Biochemist: The target is Protein HMF1 from leotiomyceta fungi, possibly just one domain of it, and the binder is a nanobody, numbered sequentially along its chain.

Target sequence: MSATPVFTKNAAPPAGPYSQAIKTPTTIYCSGQIPCDAEGNLVEGTIQEKTAACIANLKAVLEEAGSGIEKVVKVNAFLTDMANFAAMNEEYAKWFVHKPARSCVAVKQLPKGVDVEIECIALP

Starting nanobody: QVQLVESGGGSVQAGGSLRLSCVASGDTFKYYVMGWFRQAPGKEREGVAALRRSDGSTYYADSVKGRFTVSLDNAKNTVYLQMNSLKPEDTALYYCAAGFLLKGRSVQRIRVLYWGQGTQVTVSA

This is the structural model for those sequences.
Amino acid sequence: MSATPVFTKNAAPPAGPYSQAIKTPTTIYCSGQIPCDAEGNLVEGTIQEKTAACIANLKAVLEEAGSGIEKVVKVNAFLTDMANFAAMNEEYAKWFVHKPARSCVAVKQLPKGVDVEIECIALP
Amino acid sequence: QVQLVESGGGSVQAGGSLRLSCVASGDTFKYYVMGWFRQAPGKEREGVAALRRSDGSTYYADSVKGRFTVSLDNAKNTVYLQMNSLKPEDTALYYCAAGFLLKGRSVQRIRVLYWGQGTQVTVSA
């Protein structure tokens, strides 16, 4: 067994043909999370609140996989407008104090019309 | 790693008052809404009152509006529920909750990440 799907009721359900994460013996690959609850209801608020909600979803997935935010080594952050970069960073920095590698880009659209989505890769 | 510890529950006669407290500890930056839910025997848990930390907005169930007040002491990481004009139907186990506000801006539309263990409120006729 070299790859195991991860699922938790505490994060956004898959909305397509993917898993919340795939766990291998060396690496956990987490799908992007949008700012919503486990039923897909969107979070209301500032970009900081939405960023926190994305990361809380990733945290739930990582914990189900036996890992945690502190073991994240790579993050991809997707915004729909780089004007939100500083506000996203303000919240992001509170969670990722260990400063994993990161890419941040602006994309044309994100699922459900949200303005932020975050994915990560972690050690077990 | 957020822990929520409630206190202040007890028994009181109808028309009386109680003040509930909930002390949050740990990574308090991980949530933006604090509030109170309750569950009476045989009923589902329902939102009672909530406060959004980002702008101080408050939200109440219709059944408690005007009687209950939620407030936050940031220095002590403590949220309070002042319950006045208590009625027998307010009898329930009251839970502190922390999380995020969902679209709809209602005390019933909160994504709760952390729950307290509950404190009992009993209101005698």

Where is the site?

Structural biologist: It spans the target's helical residues from Q48 to K59, with E91, K94 and W95, and loop residues including N10, D37 and N41 to T46. All structures and outcomes here are computed, so they are plausible but unverified. Each variant is compared with the reference, the best design so far.

Biochemist: Could R111S, in CDR3, give the binder a tighter hold?

Structural biologist: No, the predicted hold is looser. Arginine hydrogen-bonds to the target's N57 and the backbone of N10 and C36, and rests against D37. Serine hydrogen-bonds to D37 but seems too short to reach the others.

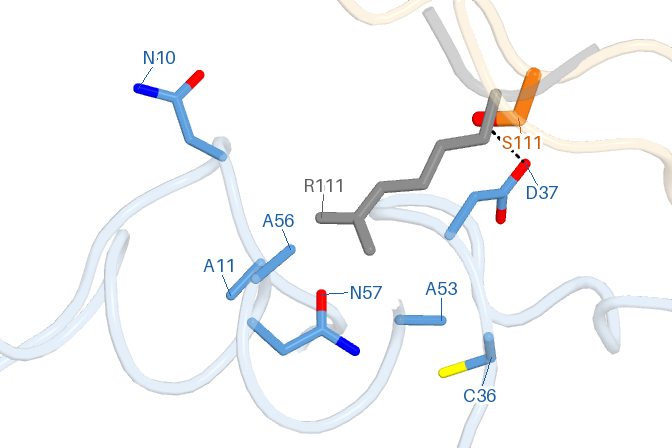
R111S near target N10, C36, D37 and N57, with the old side chain gray, the new one orange and target residues blue. Throughout, dashed lines are the polar contacts of just the one model drawn; the text follows the consensus of the predictions, so the two can differ.

Biochemist: Compare the variant carrying F100L, L101P and R109V in CDR3 with the reference: which binds more tightly?

Structural biologist: The reference, by a wide predicted margin. The variant has no reliable pose. In the reference, F100 lies against the target's V43, A52 and A53, L101 makes a backbone hydrogen bond with E44, and R109 only grazes N41. Proline lacks a backbone NH and leucine is smaller than phenylalanine, so either could be responsible.

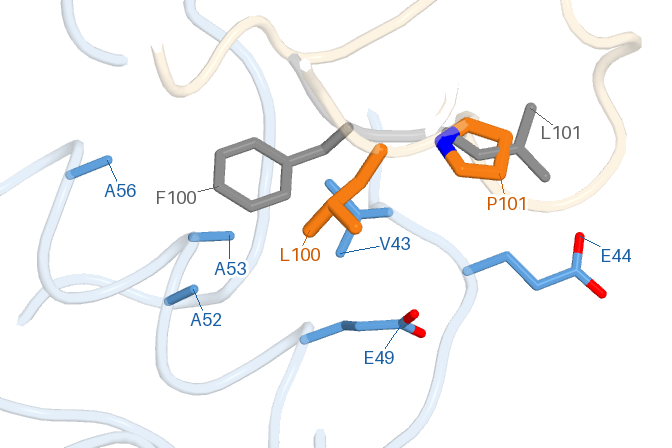
F100L and L101P near target V43, E44, A52 and A53.

Biochemist: Does the variant with L113F and Y114I, also in CDR3, hold on more tightly?

Structural biologist: Seemingly yes, by prediction, and it becomes the reference. L113 hardly reaches the target's A56, whereas phenylalanine packs against A56 and N57. Position 114 makes no lasting contact either way, so the ring is the likelier cause, though it isn't tested alone. Meanwhile, the binder's R111 loses its bonds to C36 and N57.

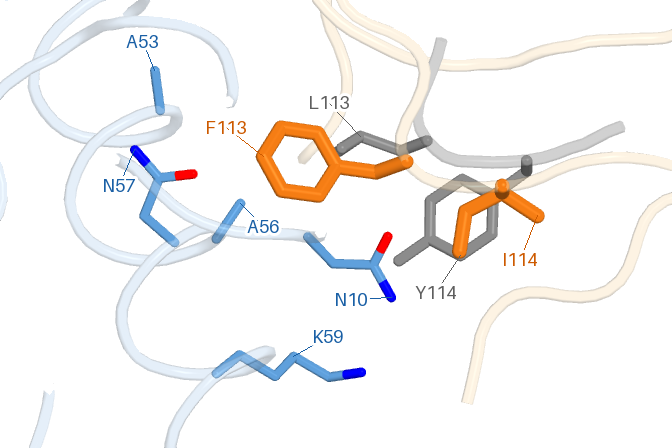
L113F and Y114I near target A56 and N57.

Biochemist: Could R111L tighten the hold?

Structural biologist: Yes, the modelled hold is tighter, and the swap is carried forward. Leucine gives up arginine's remaining hydrogen bond, to the target's N10 backbone, but still leans on D37. It may cover that surface without the cost of stripping water from a poorly paired charge.

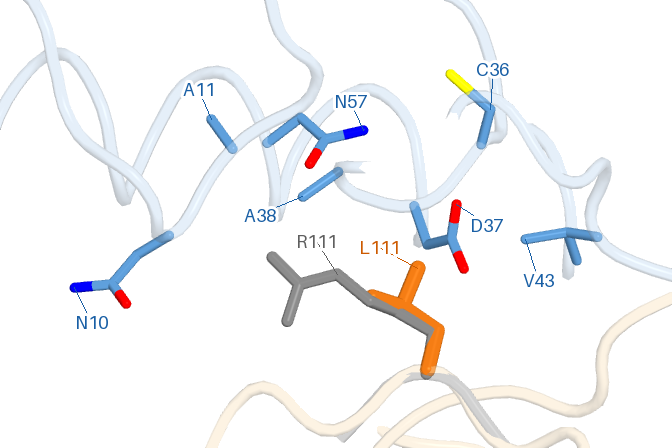
R111L near target N10, C36 and D37.

Biochemist: Take T28V and F29R in CDR1, with S54R in CDR2. Which binds more tightly, variant or reference?

Structural biologist: The variant, as computed, so all three swaps stay. Position 28 has no stable contact before or after, and position 29 loses a glancing touch on the target's K94. Position 54 trades a hydrogen bond to E49 for a brush with T46 and E49, and the binder's Y32 loses a bond to K94. These contacts don't explain the gain.

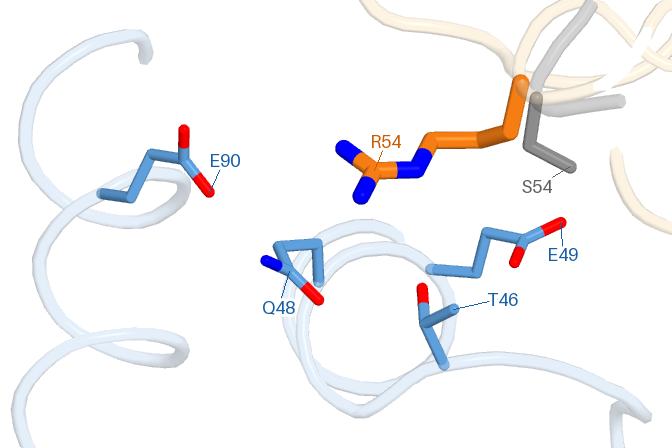
S54R near target T46, Q48 and E49.

Biochemist: Does the K103F variant, changed in CDR3, grip more tightly?

Structural biologist: Seemingly not; its predicted grip loosens greatly. K103 pairs backbone to backbone with the target's L42 and lies against L42 and E44. Phenylalanine sits elsewhere, against K9 to A12, D37 and A38, in a changed pose. Lysine's positive charge may help keep this loop beside the acidic E44.

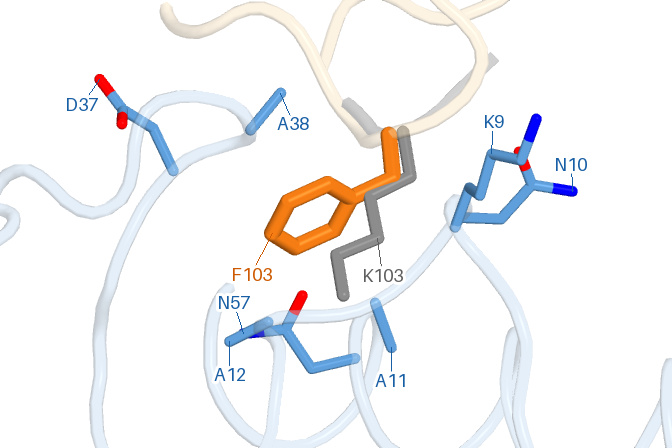
K103F near target K9 to A12, D37 and A38, with the old binder laid onto the new pose.

Biochemist: Could F100L, L102Y and F113Y together strengthen the hold?

Structural biologist: No, the expected hold is far looser, with no trustworthy pose. The reference has F100 on the target's V43, A52, A53 and A56, L102 on D37, N41 and V43, and F113 on A56 and N57. The swaps alter shape or polarity across this whole patch, so none can be singled out.

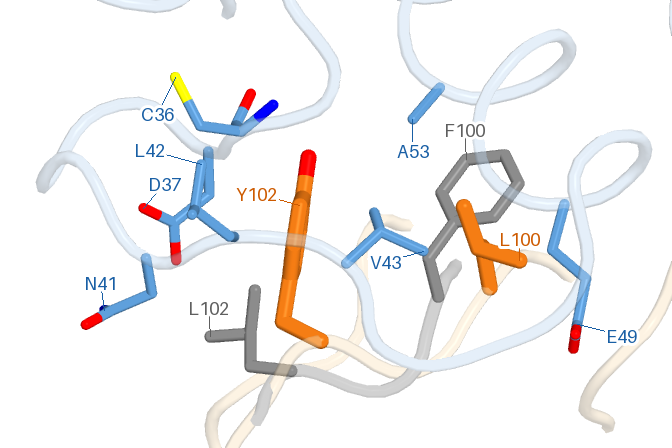
L102Y and F100L near target D37, N41, V43 and A53.

Biochemist: Set F100Y plus F113R against the reference: which binds more tightly?

Structural biologist: The reference does, in the prediction. Tyrosine keeps F100's packing partners, while arginine hydrogen-bonds to the target's N57 and the backbone of N10 and A56. The binder's Y31 loses its contact with W95 and its K103 with E44, although K30 and Y32 gain contacts. The new bonds perhaps fail to repay placing polar groups against an alanine-rich surface.

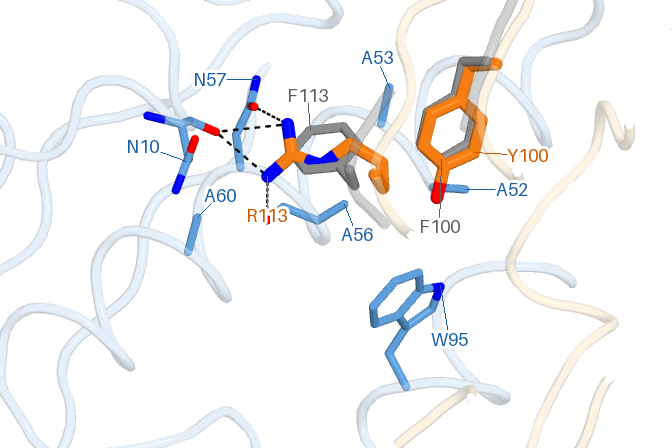
F100Y and F113R near target N10, A52, A53, A56 and N57.

Biochemist: Does the L111S variant hold on more tightly?

Structural biologist: Seemingly not; the modelled grip is much weaker. Both residues touch the target's D37, so the contacts alone don't account for it. Since serine loses to both arginine and leucine here, I infer that the position needs some bulk.

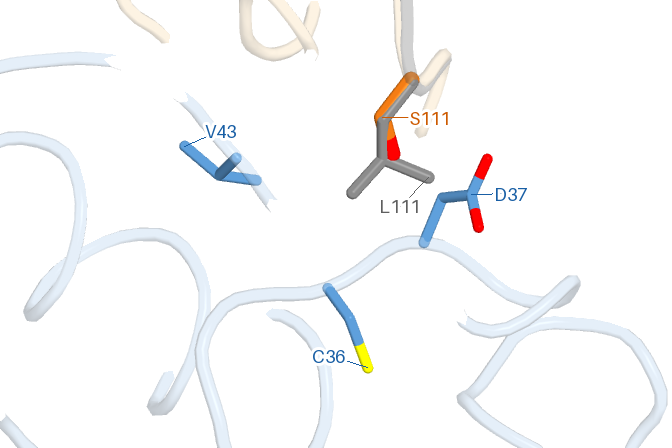
L111S near target C36, D37 and V43.

Biochemist: Could K30W, in CDR1, give a tighter hold?

Structural biologist: No, a far looser one is predicted. Lysine lies against the target's W95, and tryptophan touches both W95 and K94. The extra contact doesn't explain the loss; possibly the rigid ring fits less well than a flexible chain.

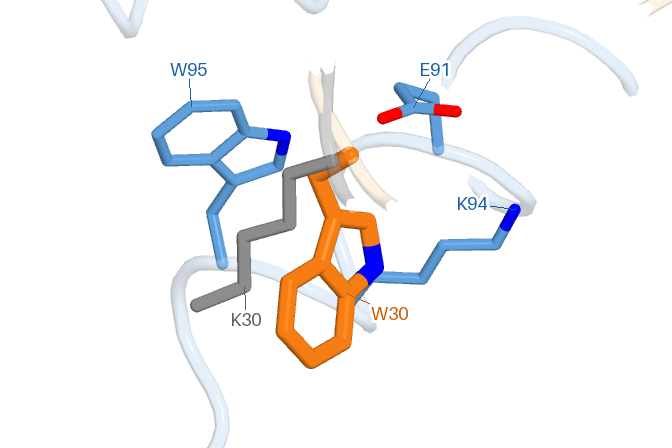
K30W near target E91, K94 and W95.

Biochemist: Between the reference and a variant with R54Q, F100L and R109Y, which binds more tightly?

Structural biologist: The reference, by a large computed margin, as the variant finds no dependable pose. R54 only skims the target's T46 and E49, and R109 its N41, whereas F100 is well seated on V43 and the helix alanines. Losing that ring is the main suspect, though unproven.

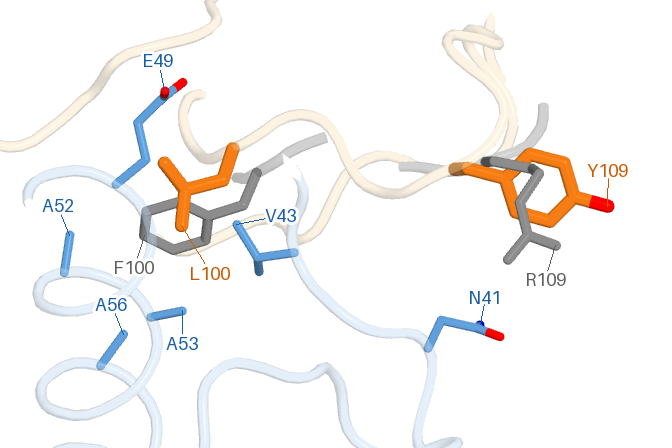
F100L and R109Y near target N41, V43, A52, A53 and A56.

Biochemist: Does a variant with Y32T, L101F and R109Y grip more tightly?

Structural biologist: Seemingly not; its predicted grip is far looser and its pose uncertain. Y32, in CDR1, rests on the target's E49, A52 and E91 and hydrogen-bonds to E91, a reach threonine probably cannot match. L101's backbone bond to E44 and R109's light touch on N41 may also be disturbed.

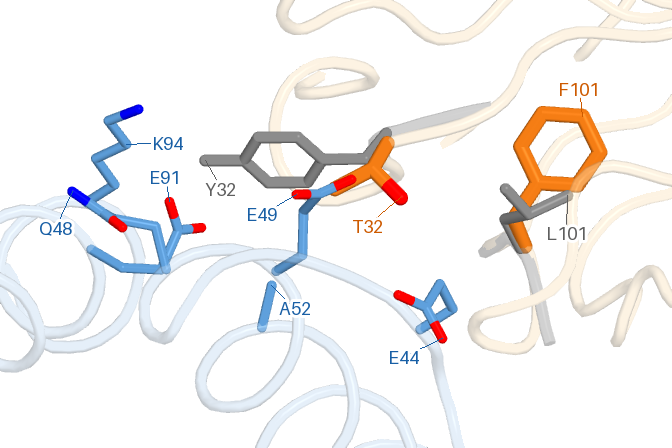
Y32T and L101F near target E44, E49, A52 and E91, with the variant laid onto the earlier design's pose.

Biochemist: Could R54K, L101N and F113V tighten the hold?

Structural biologist: No, it is expected to loosen greatly. Lysine grazes the target's T46 and E49 as arginine does, and asparagine keeps the backbone bond to E44. Valine, however, touches A56 without reaching N57, and the binder's K103 no longer packs against E44. New contacts with the target's K59 and K94 don't compensate. The smaller residue at 113 plausibly contributes.

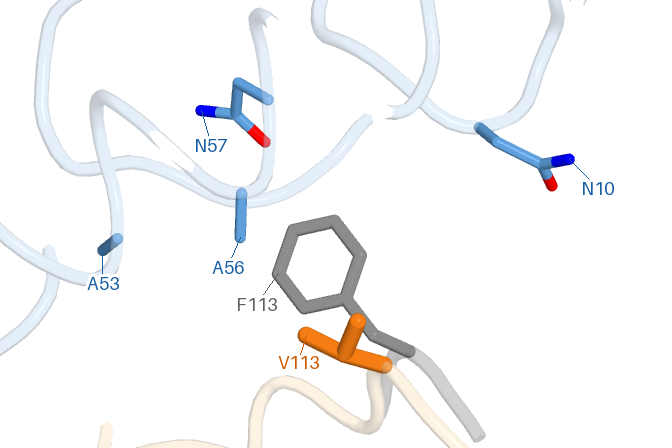
F113V near target A56 and N57.

Biochemist: Compare R54W, F100T and F113W together with the reference: which binds more tightly?

Structural biologist: The reference, by far, in the model. W54 settles on the target's T46 and Q48, but T100 retains only V43. W113 covers A52, A53 and A56 while leaving N57, and CDR1 gains contact with K94 as Y31 leaves W95. Apparently the added rings cannot make up for what is lost.

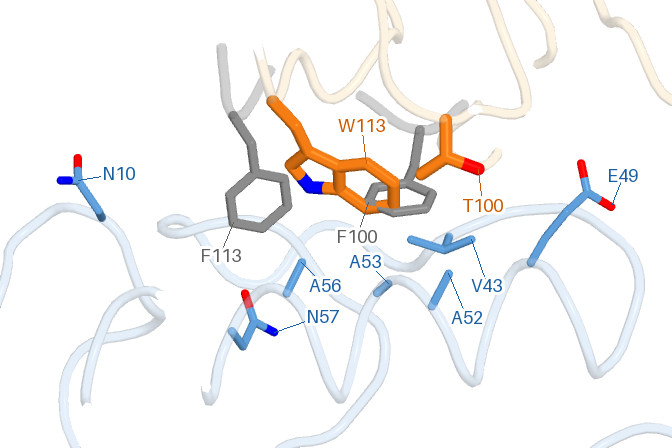
F100T and F113W near target V43, A52, A53, A56 and N57.

Biochemist: Does the variant with K30R and F100T hold on more tightly?

Structural biologist: Seemingly not; the computed grip is much looser. Arginine adds the target's K94 to the W95 contact, while threonine keeps V43 but loses the alanines. The binder's Y31, Y32 and F113 also lose W95, A52 and N57 respectively, despite some gains elsewhere. This suggests that F100 helps seat its neighbours, although K30R may share the blame.

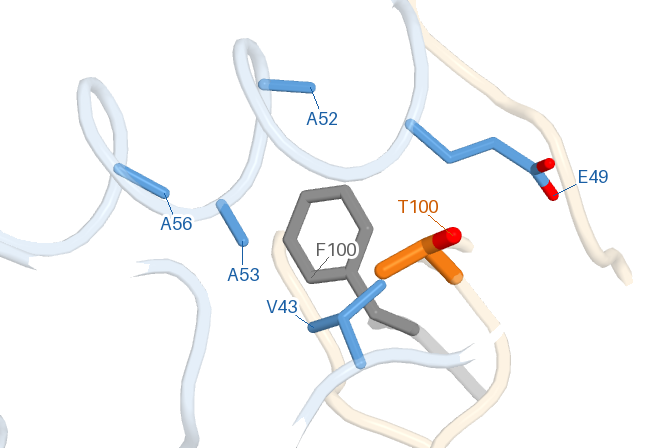
F100T near target V43, A52, A53 and A56.

Biochemist: Which design is best overall?

Structural biologist: The one carrying T28V, F29R, S54R, R111L, L113F and Y114I. It is predicted to bind far more tightly than the start, with a confidently modelled interface.

Final nanobody: QVQLVESGGGSVQAGGSLRLSCVASGDVRKYYVMGWFRQAPGKEREGVAALRRRDGSTYYADSVKGRFTVSLDNAKNTVYLQMNSLKPEDTALYYCAAGFLLKGRSVQRILVFIWGQGTQVTVSA

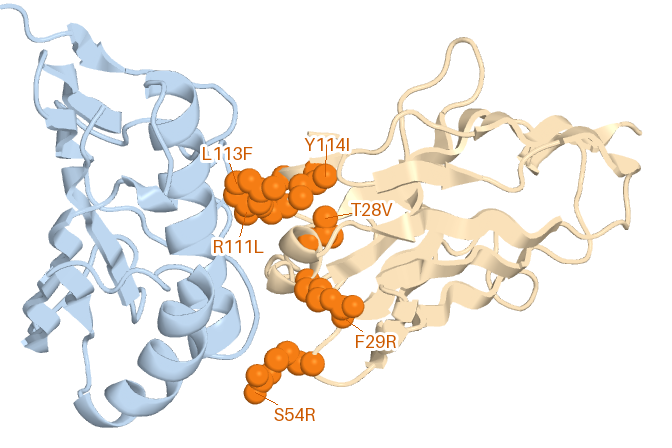
The whole final complex, with the target pale blue, the binder pale orange and side chains differing from the start as orange spheres.

Biochemist: What does this target want from a binder?

Structural biologist: The predictions favor a nonpolar CDR3 core: phenylalanine at 100 over the target's V43 and helix alanines, phenylalanine at 113 on A56 and N57, and leucines at 102 and 111 against D37. Backbone bonds from 101 and 103 fasten the target's E44 and L42, while the binder's R105 and R52 form salt bridges with E44 and E49. In CDR1, Y32 hydrogen-bonds to the target's E91, and K30 and Y31 rest on W95.

They disfavor serine at 111, tryptophan at 30 and phenylalanine at 103. Every variant replacing F100 or F113 also fares worse, though always with other swaps present. Here, nonpolar side chains of the right size seem to matter more than extra hydrogen bonds.